# Mutations of a minibinder against an FeS cluster biogenesis domain

The site posed a problem of mixed chemistry: a binder had to cover aromatic and aliphatic side chains while also satisfying the charges and loop backbone lying among them. The target was the FeS cluster biogenesis domain-containing protein of Bombilactobacillus mellifer, and the binder was a helical miniprotein of 88 residues. All structures and changes in binding described here were predicted by computation, not measured.

Target sequence: MTGQLFFRPEVAQRIQKAQKPGCVLVLDFEDGSGPFNQQALSCSFDVNFSLLVVPVQSVTTAYPLVVTSNLGPVYTKNNTKLYLDSTIVFQQPPHTRTIRMQNDSGMISGNIPLRVIKTAAKPD

Starting binder sequence: SKELMENFVEAIRGASERVTRILTYRFLLKAFMMGLGGLSKDEIKSILKEFMIKKGYSKKEYEEKSRWIDKYVDKDYEEVKAEVKALQ

The binder's first helix lay against the target's Cys43 and Phe45. Its second helix ran from the target's Asp85 and Leu82, past Phe45, to the loop containing Asp31, and its fourth helix met the target's Asn78 and Lys81. Each design was made from the running best, initially the starting binder, and compared with it. Throughout, mutated residues belong to the binder and their contact partners to the target.

## 1. Binder Phe27 and Glu83

The first design had glutamine in place of Phe27, which packed against the target's Phe45, and alanine in place of Glu83, which touched Asn78. When both were introduced, the prediction was much looser binding, and no reliable complex emerged. Losing an aromatic neighbour of Phe45 was a plausible cause, but the two mutations could not be separated.

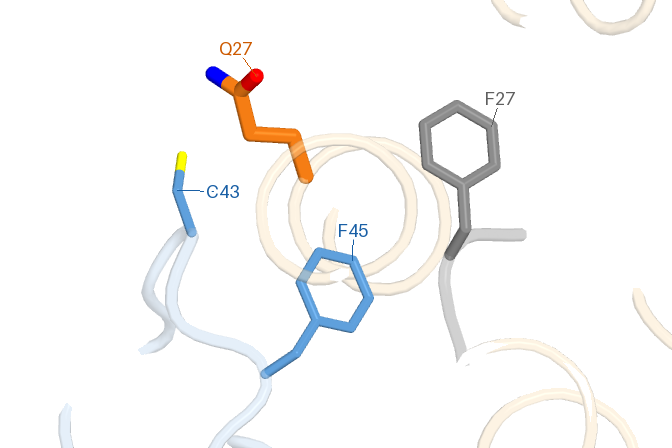
Glutamine in place of Phe27, overlaid on the earlier pose near target Cys43 and Phe45, with the old side chain gray, the new one orange and target residues blue. In every panel, a dashed line is a polar contact in that particular model; the text follows the consensus of the predictions, so the two can differ.

## 2. Binder Glu3 and Glu79

Histidine in place of Glu3 was combined with tyrosine in place of Glu79. The former glutamate rested on the target's Cys43, and the latter formed a salt bridge with Lys81. This variant was predicted to lose much of its affinity and could not be placed with confidence. Both mutations removed a negative charge, and either might have been responsible.

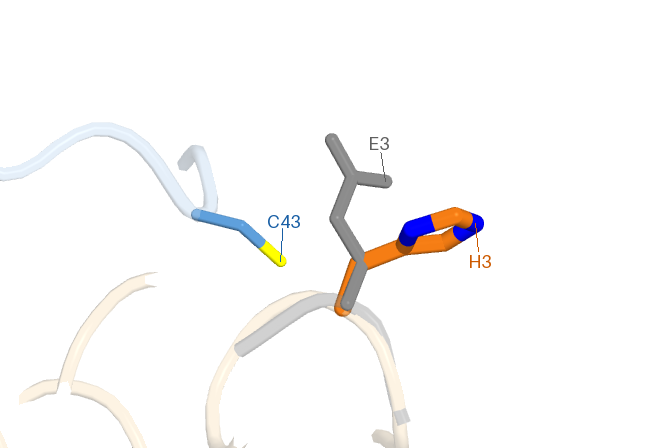
Histidine in place of Glu3, overlaid on the earlier pose beside target Cys43.

## 3. Binder Met33

Alanine was put in place of Met33, which lay across the target's Gly32, Ser33 and Leu41. Modelled binding suffered greatly, leaving the binder's position uncertain. A methyl group was probably too short to reach the loop surface that methionine had covered.

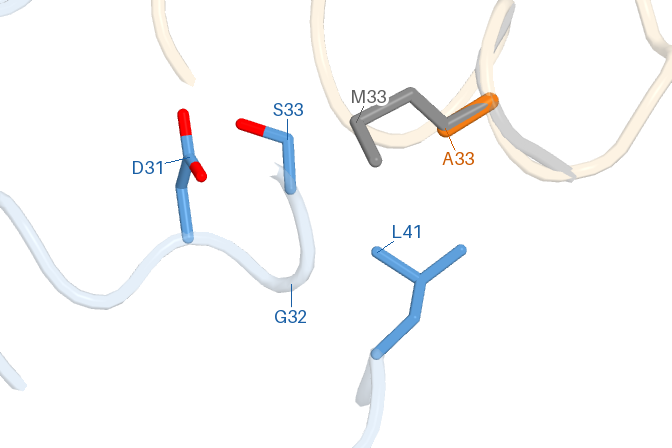
Alanine in place of Met33, overlaid on the earlier pose near target Asp31, Gly32, Ser33 and Leu41.

## 4. Binder Met33

The next design had arginine in place of Met33, facing the same loop residues. With this mutation, tighter binding was predicted, and the design became the running best. Arg33 still packed against Gly32 and Leu41, and it added hydrogen bonds to the backbone of Asp31 and Gly32. Its long chain apparently stood in for methionine while its guanidinium group satisfied exposed carbonyls. The gain came despite weakened contacts elsewhere, including loss of the salt bridge from the binder's Glu79 to Lys81.

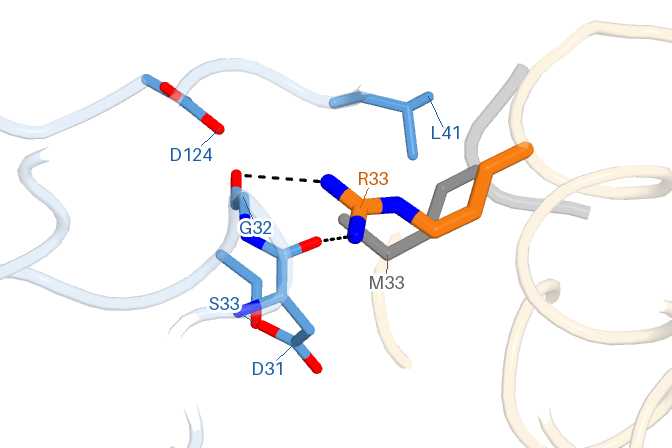
Arginine in place of Met33, with target Asp31, Gly32, Ser33 and Leu41.

## 5. Binder Arg33

Lysine in place of Arg33 kept the positive charge but changed the group that had bonded to the target's backbone. The variant was expected to lose a great deal of affinity, and no dependable pose was found. Charge alone therefore seemed insufficient. Lysine may have offered neither the broad hydrogen-bonding edge of arginine nor the uncharged packing surface of methionine.

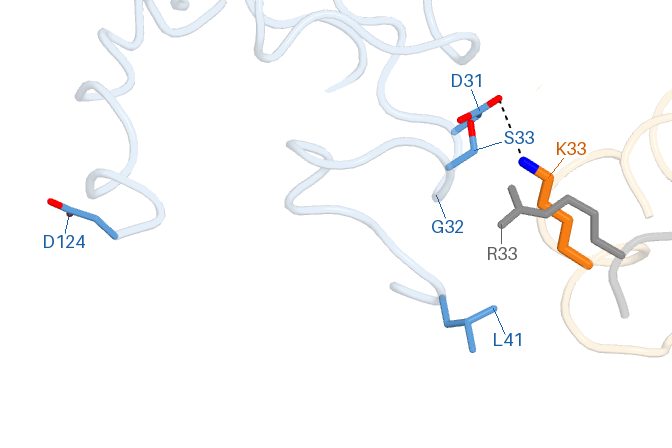
Lysine in place of Arg33, with target Asp31, Gly32, Ser33 and Leu41.

## 6. Binder Leu4

Methionine was introduced in place of Leu4, which sat against the target's Cys43 and Phe45. Predicted binding suffered severely, and the complex was poorly defined. Both side chains are hydrophobic, so the branched, less flexible shape of leucine may have mattered.

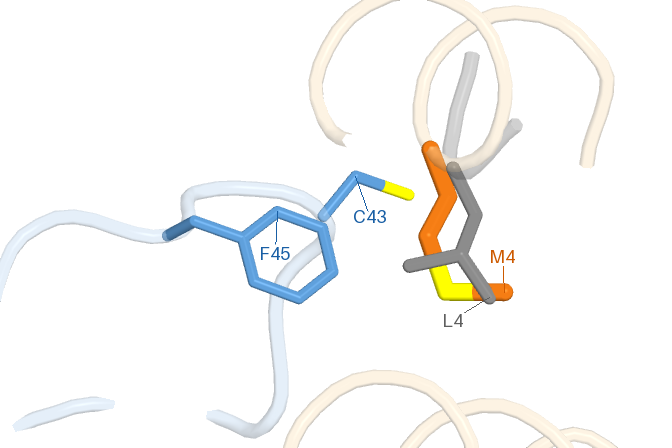
Methionine in place of Leu4, overlaid on the earlier pose beside target Cys43 and Phe45.

## 7. Binder Glu3

This design carried asparagine in place of Glu3, whose only steady partner was the target's Cys43. Its introduction gave far looser computed binding, with no trustworthy arrangement of the chains. Asparagine is shorter, uncharged and less suited to a helix, but the modest contact with Cys43 did not explain so large an effect.

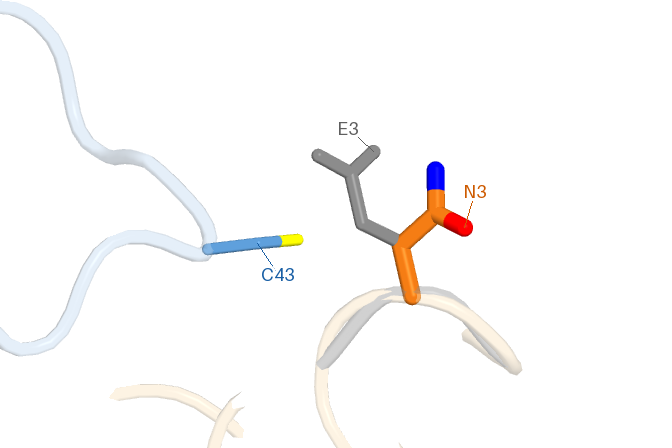
Asparagine in place of Glu3, overlaid on the earlier pose beside target Cys43.

## 8. Binder Glu3

Leucine in place of Glu3 presented a hydrophobic side chain to the same cysteine. This variant was predicted to lose affinity heavily and did not dock convincingly. Leucine favors helices, so helix propensity could not account for both it and asparagine. Loss of the carboxylate, common to every mutation tried here, was the simpler inference.

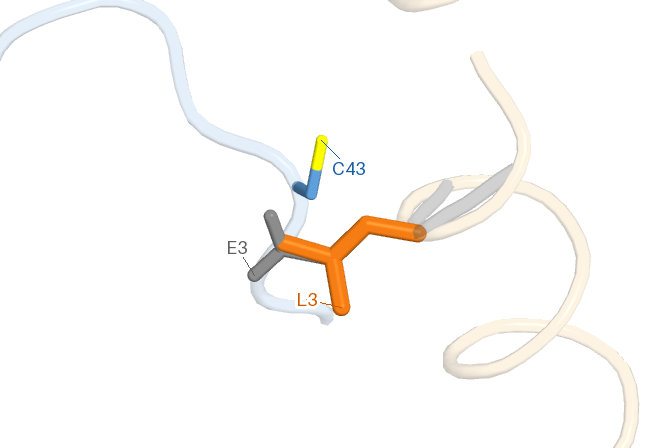
Leucine in place of Glu3, overlaid on the earlier pose beside target Cys43.

## 9. Binder Ile22

Glutamate was put in place of Ile22, which packed against the target's Leu82 and Tyr83. Binding suffered badly in the prediction. Glu22 only grazed Phe29 and Leu82, while the binder's Tyr25 lost its contact with Leu82 and its Arg26 lost contact with Phe29. A carboxylate is costly to strip of water, and this nonpolar patch probably offered nothing in return.

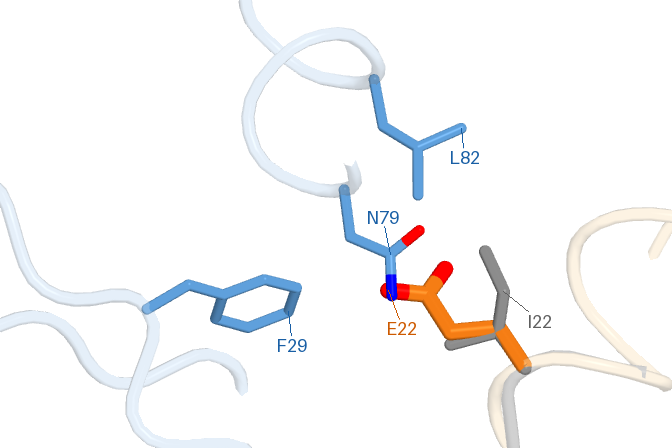
Glutamate in place of Ile22, with the earlier binder overlaid on the new pose near target Phe29, Asn79 and Leu82.

## 10. Binder Tyr25

Phenylalanine in place of Tyr25 removed the hydroxyl from a ring that lay on the target's Leu82. With it, much looser binding was predicted, and the binder's placement became unreliable. The hydroxyl had made no steady hydrogen bond to the target, so the contacts left this result unexplained.

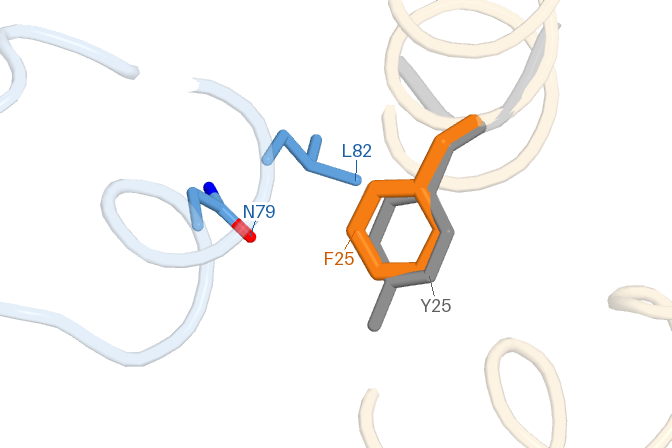
Phenylalanine in place of Tyr25, overlaid on the earlier pose near target Asn79 and Leu82.

## 11. Binder Lys2 and Arg26

Serine in place of Lys2 accompanied leucine in place of Arg26. Lys2 had no lasting contact with the target, whereas Arg26 packed against Phe29 and Phe45 and hydrogen-bonded to the backbone of Phe45 and Asp46. The variant was predicted to gain affinity, and both mutations were carried forward.

Leu26 gave up the hydrogen bonds but kept both aromatic partners, and Ser2 stayed clear of the target. Nearby, the binder's Arg21 took over from Ile22 in touching Leu82. A nonpolar side chain may have suited the two phenylalanines better than a charged one, although neither mutation was tested alone.

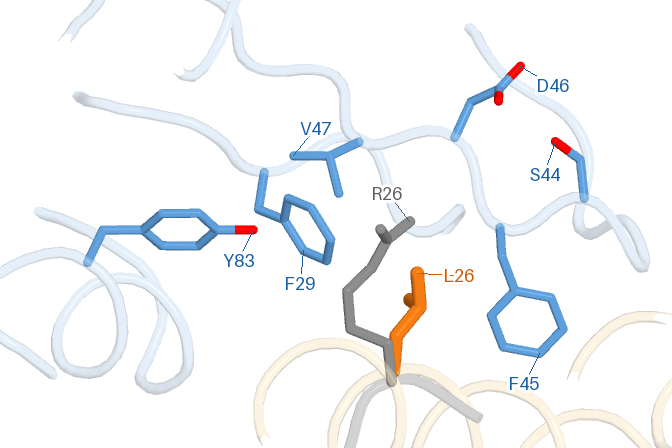
Leucine in place of Arg26, with target Phe29, Phe45, Asp46 and Tyr83.

## 12. Binder Glu3 and Leu4

This design had tryptophan in place of Glu3 and valine in place of Leu4. Both original residues touched the target's Cys43, and the leucine also reached Phe45. Computed binding suffered sharply, and no credible complex was obtained. The result agreed with the earlier sensitivity of both positions, without showing which mattered more.

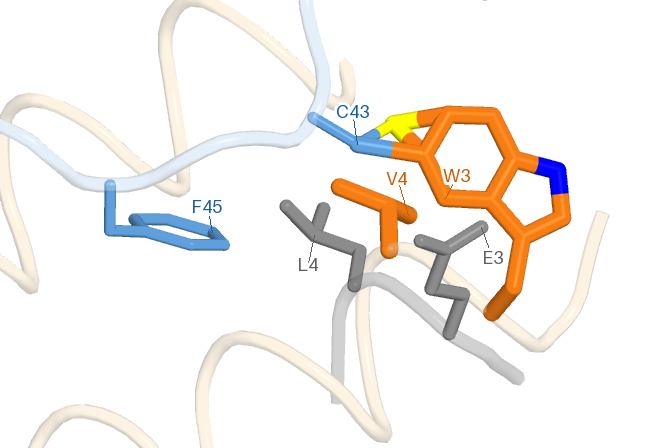
Tryptophan in place of Glu3 and valine in place of Leu4, with target Cys43 and Phe45.

## 13. Binder Leu29

Tyrosine was introduced in place of Leu29, which by then only brushed the target's Asp31. The prediction was much tighter binding, and this design became the running best. Tyr29 hydrogen-bonded to Asp31 and packed against both it and Asn79. The binder's Tyr25 also gained a hydrogen bond to Lys81, and its Ile22 returned to Leu82. The longer side chain probably spanned a gap and brought a donor to an aspartate that leucine could not satisfy.

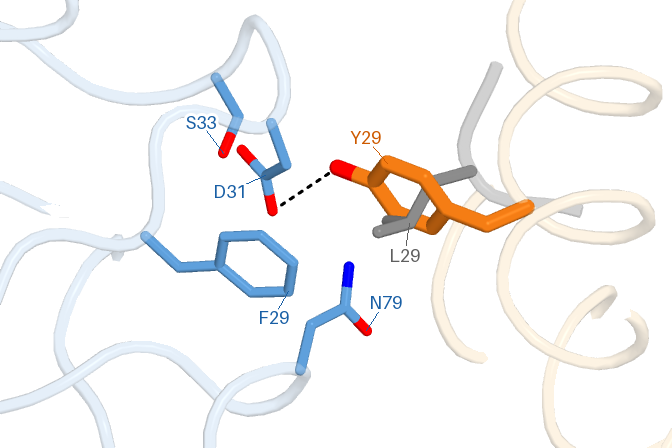
Tyrosine in place of Leu29, with target Phe29, Asp31, Ser33 and Asn79.

## 14. Binder Phe8

Alanine in place of Phe8 removed a ring that packed against the target's Phe45. The variant was expected to keep roughly the affinity of the running best, and it was not adopted. Ala8 still touched Phe45, although the binder's Tyr25 parted from Lys81 and its Asn7 packed less against Cys43. The ring seemed dispensable, perhaps because other binder residues already surrounded Phe45.

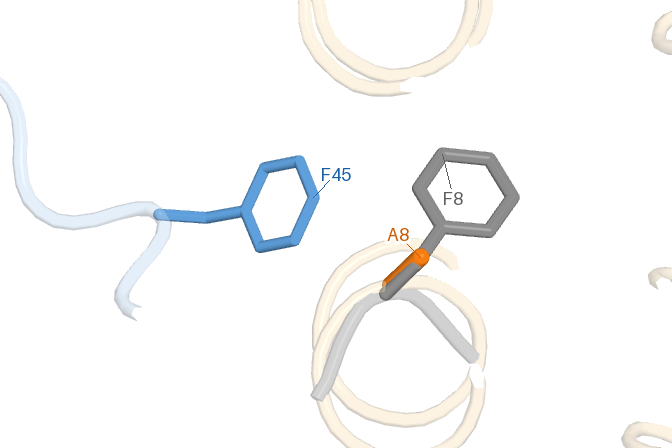
Alanine in place of Phe8, with target Phe45.

## 15. Binder Leu26 and Tyr29

Glutamine in place of Leu26 was paired with phenylalanine in place of Tyr29. The leucine now lay against the target's Phe29 and Leu82, and the tyrosine engaged Asp31 and Asn79. Predicted binding suffered. Gln26 packed against the target's Phe29 and Phe45, while the new phenylalanine touched Asp31 without a hydrogen bond. Either that missing bond or a polar amide among aromatic rings could have been the cause.

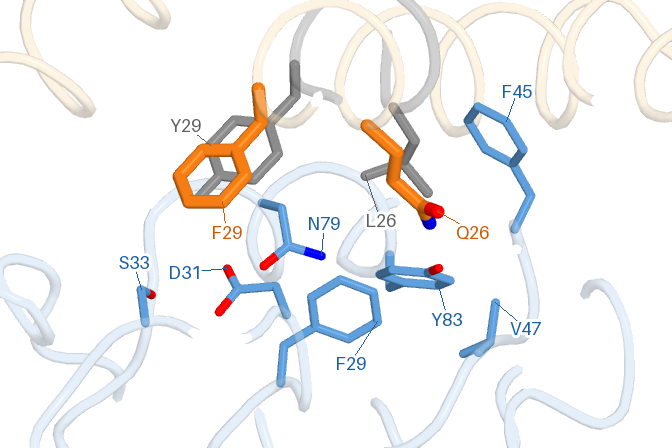
Glutamine in place of Leu26 and phenylalanine in place of Tyr29, with target Phe29, Asp31, Phe45 and Asn79.

## 16. Binder Tyr29

Phenylalanine in place of Tyr29 was then tested alone, deleting just the hydroxyl that bonded to the target's Asp31. Looser binding was again predicted. The ring remained on Asp31 but left Asn79, and the binder's Tyr25 lost its hold on Lys81. The hydroxyl thus appeared to supply part of tyrosine's benefit. Its removal might also have sufficed to explain the preceding design, leaving the effect of glutamine unresolved.

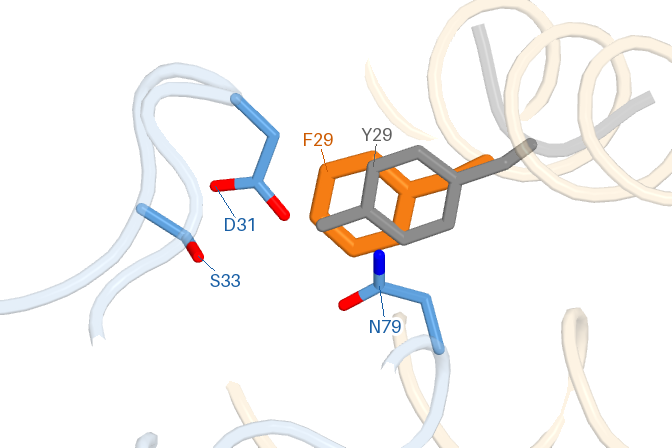
Phenylalanine in place of Tyr29, with target Asp31, Ser33 and Asn79.

## 17. Binder Arg18 and Phe27

Asparagine in place of Arg18 was combined with aspartate in place of Phe27. Arg18 formed a salt bridge with the target's Asp85 and a hydrogen bond with Ser105, while Phe27 packed against Phe45. This variant was predicted to lose much affinity, and its pose was indeterminate. It removed an ion pair and set a charge beside an aromatic ring, either of which could have been costly.

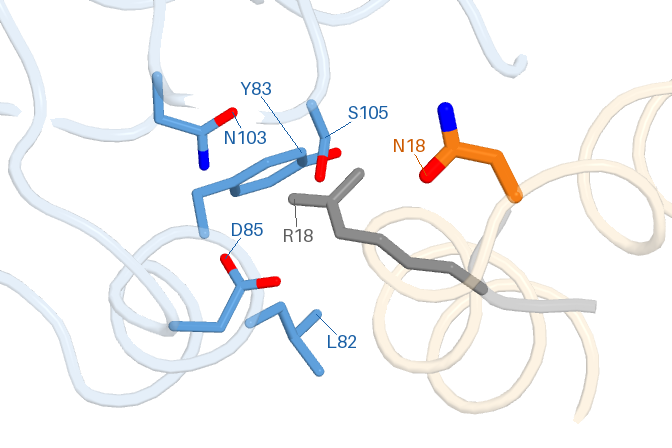
Asparagine in place of Arg18, overlaid on the earlier pose near target Tyr83, Asp85, Asn103 and Ser105.

## The overall best design

Design 13 was the best overall, with a confidently modelled interface and far stronger predicted binding than the starting binder. It carried serine in place of Lys2, leucine in place of Arg26, tyrosine in place of Leu29 and arginine in place of Met33.

Final binder sequence: SSELMENFVEAIRGASERVTRILTYLFLYKAFRMGLGGLSKDEIKSILKEFMIKKGYSKKEYEEKSRWIDKYVDKDYEEVKAEVKALQ

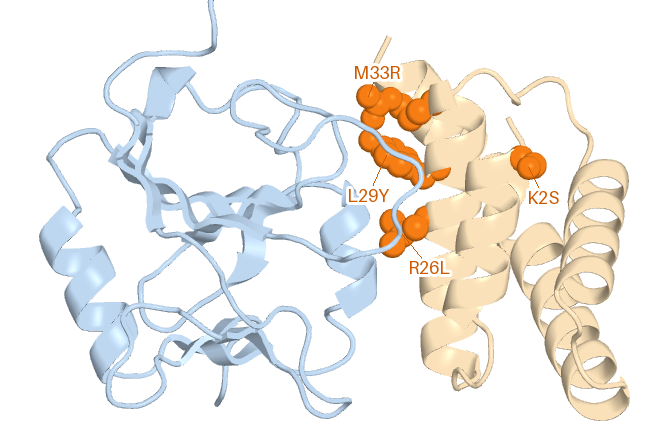
The whole final complex, with the target pale blue, the binder pale orange and side chains that differ from the start as orange spheres.

## What the predictions favored

The predictions favored nonpolar side chains over the target's Phe29, Phe45, Leu82 and Tyr83. The binder supplied these with Leu4, Ile22, Leu23, Leu26 and Phe27, although the evidence for Leu26 and Phe27 came from paired mutations and Leu23 was never varied. The ring of its Phe8 was optional.

Around this core, the predictions favored long hydrogen-bond donors, above all Tyr29 for the target's Asp31 side chain and Arg33 for the backbone of Asp31 and Gly32. The binder's Tyr25 bonded to Lys81, its Arg18 paired with Asp85, and its Asn7 and Lys30 held the backbone from Ser42 to Ser44, though only the tyrosine among these was mutated alone.

The changes to avoid were a carboxylate at binder position 22, a short side chain at 33 and, for reasons the contacts did not reveal, replacement of Glu3. Even close substitutes were disfavored: methionine for Leu4, lysine for Arg33 and phenylalanine for either Tyr25 or Tyr29.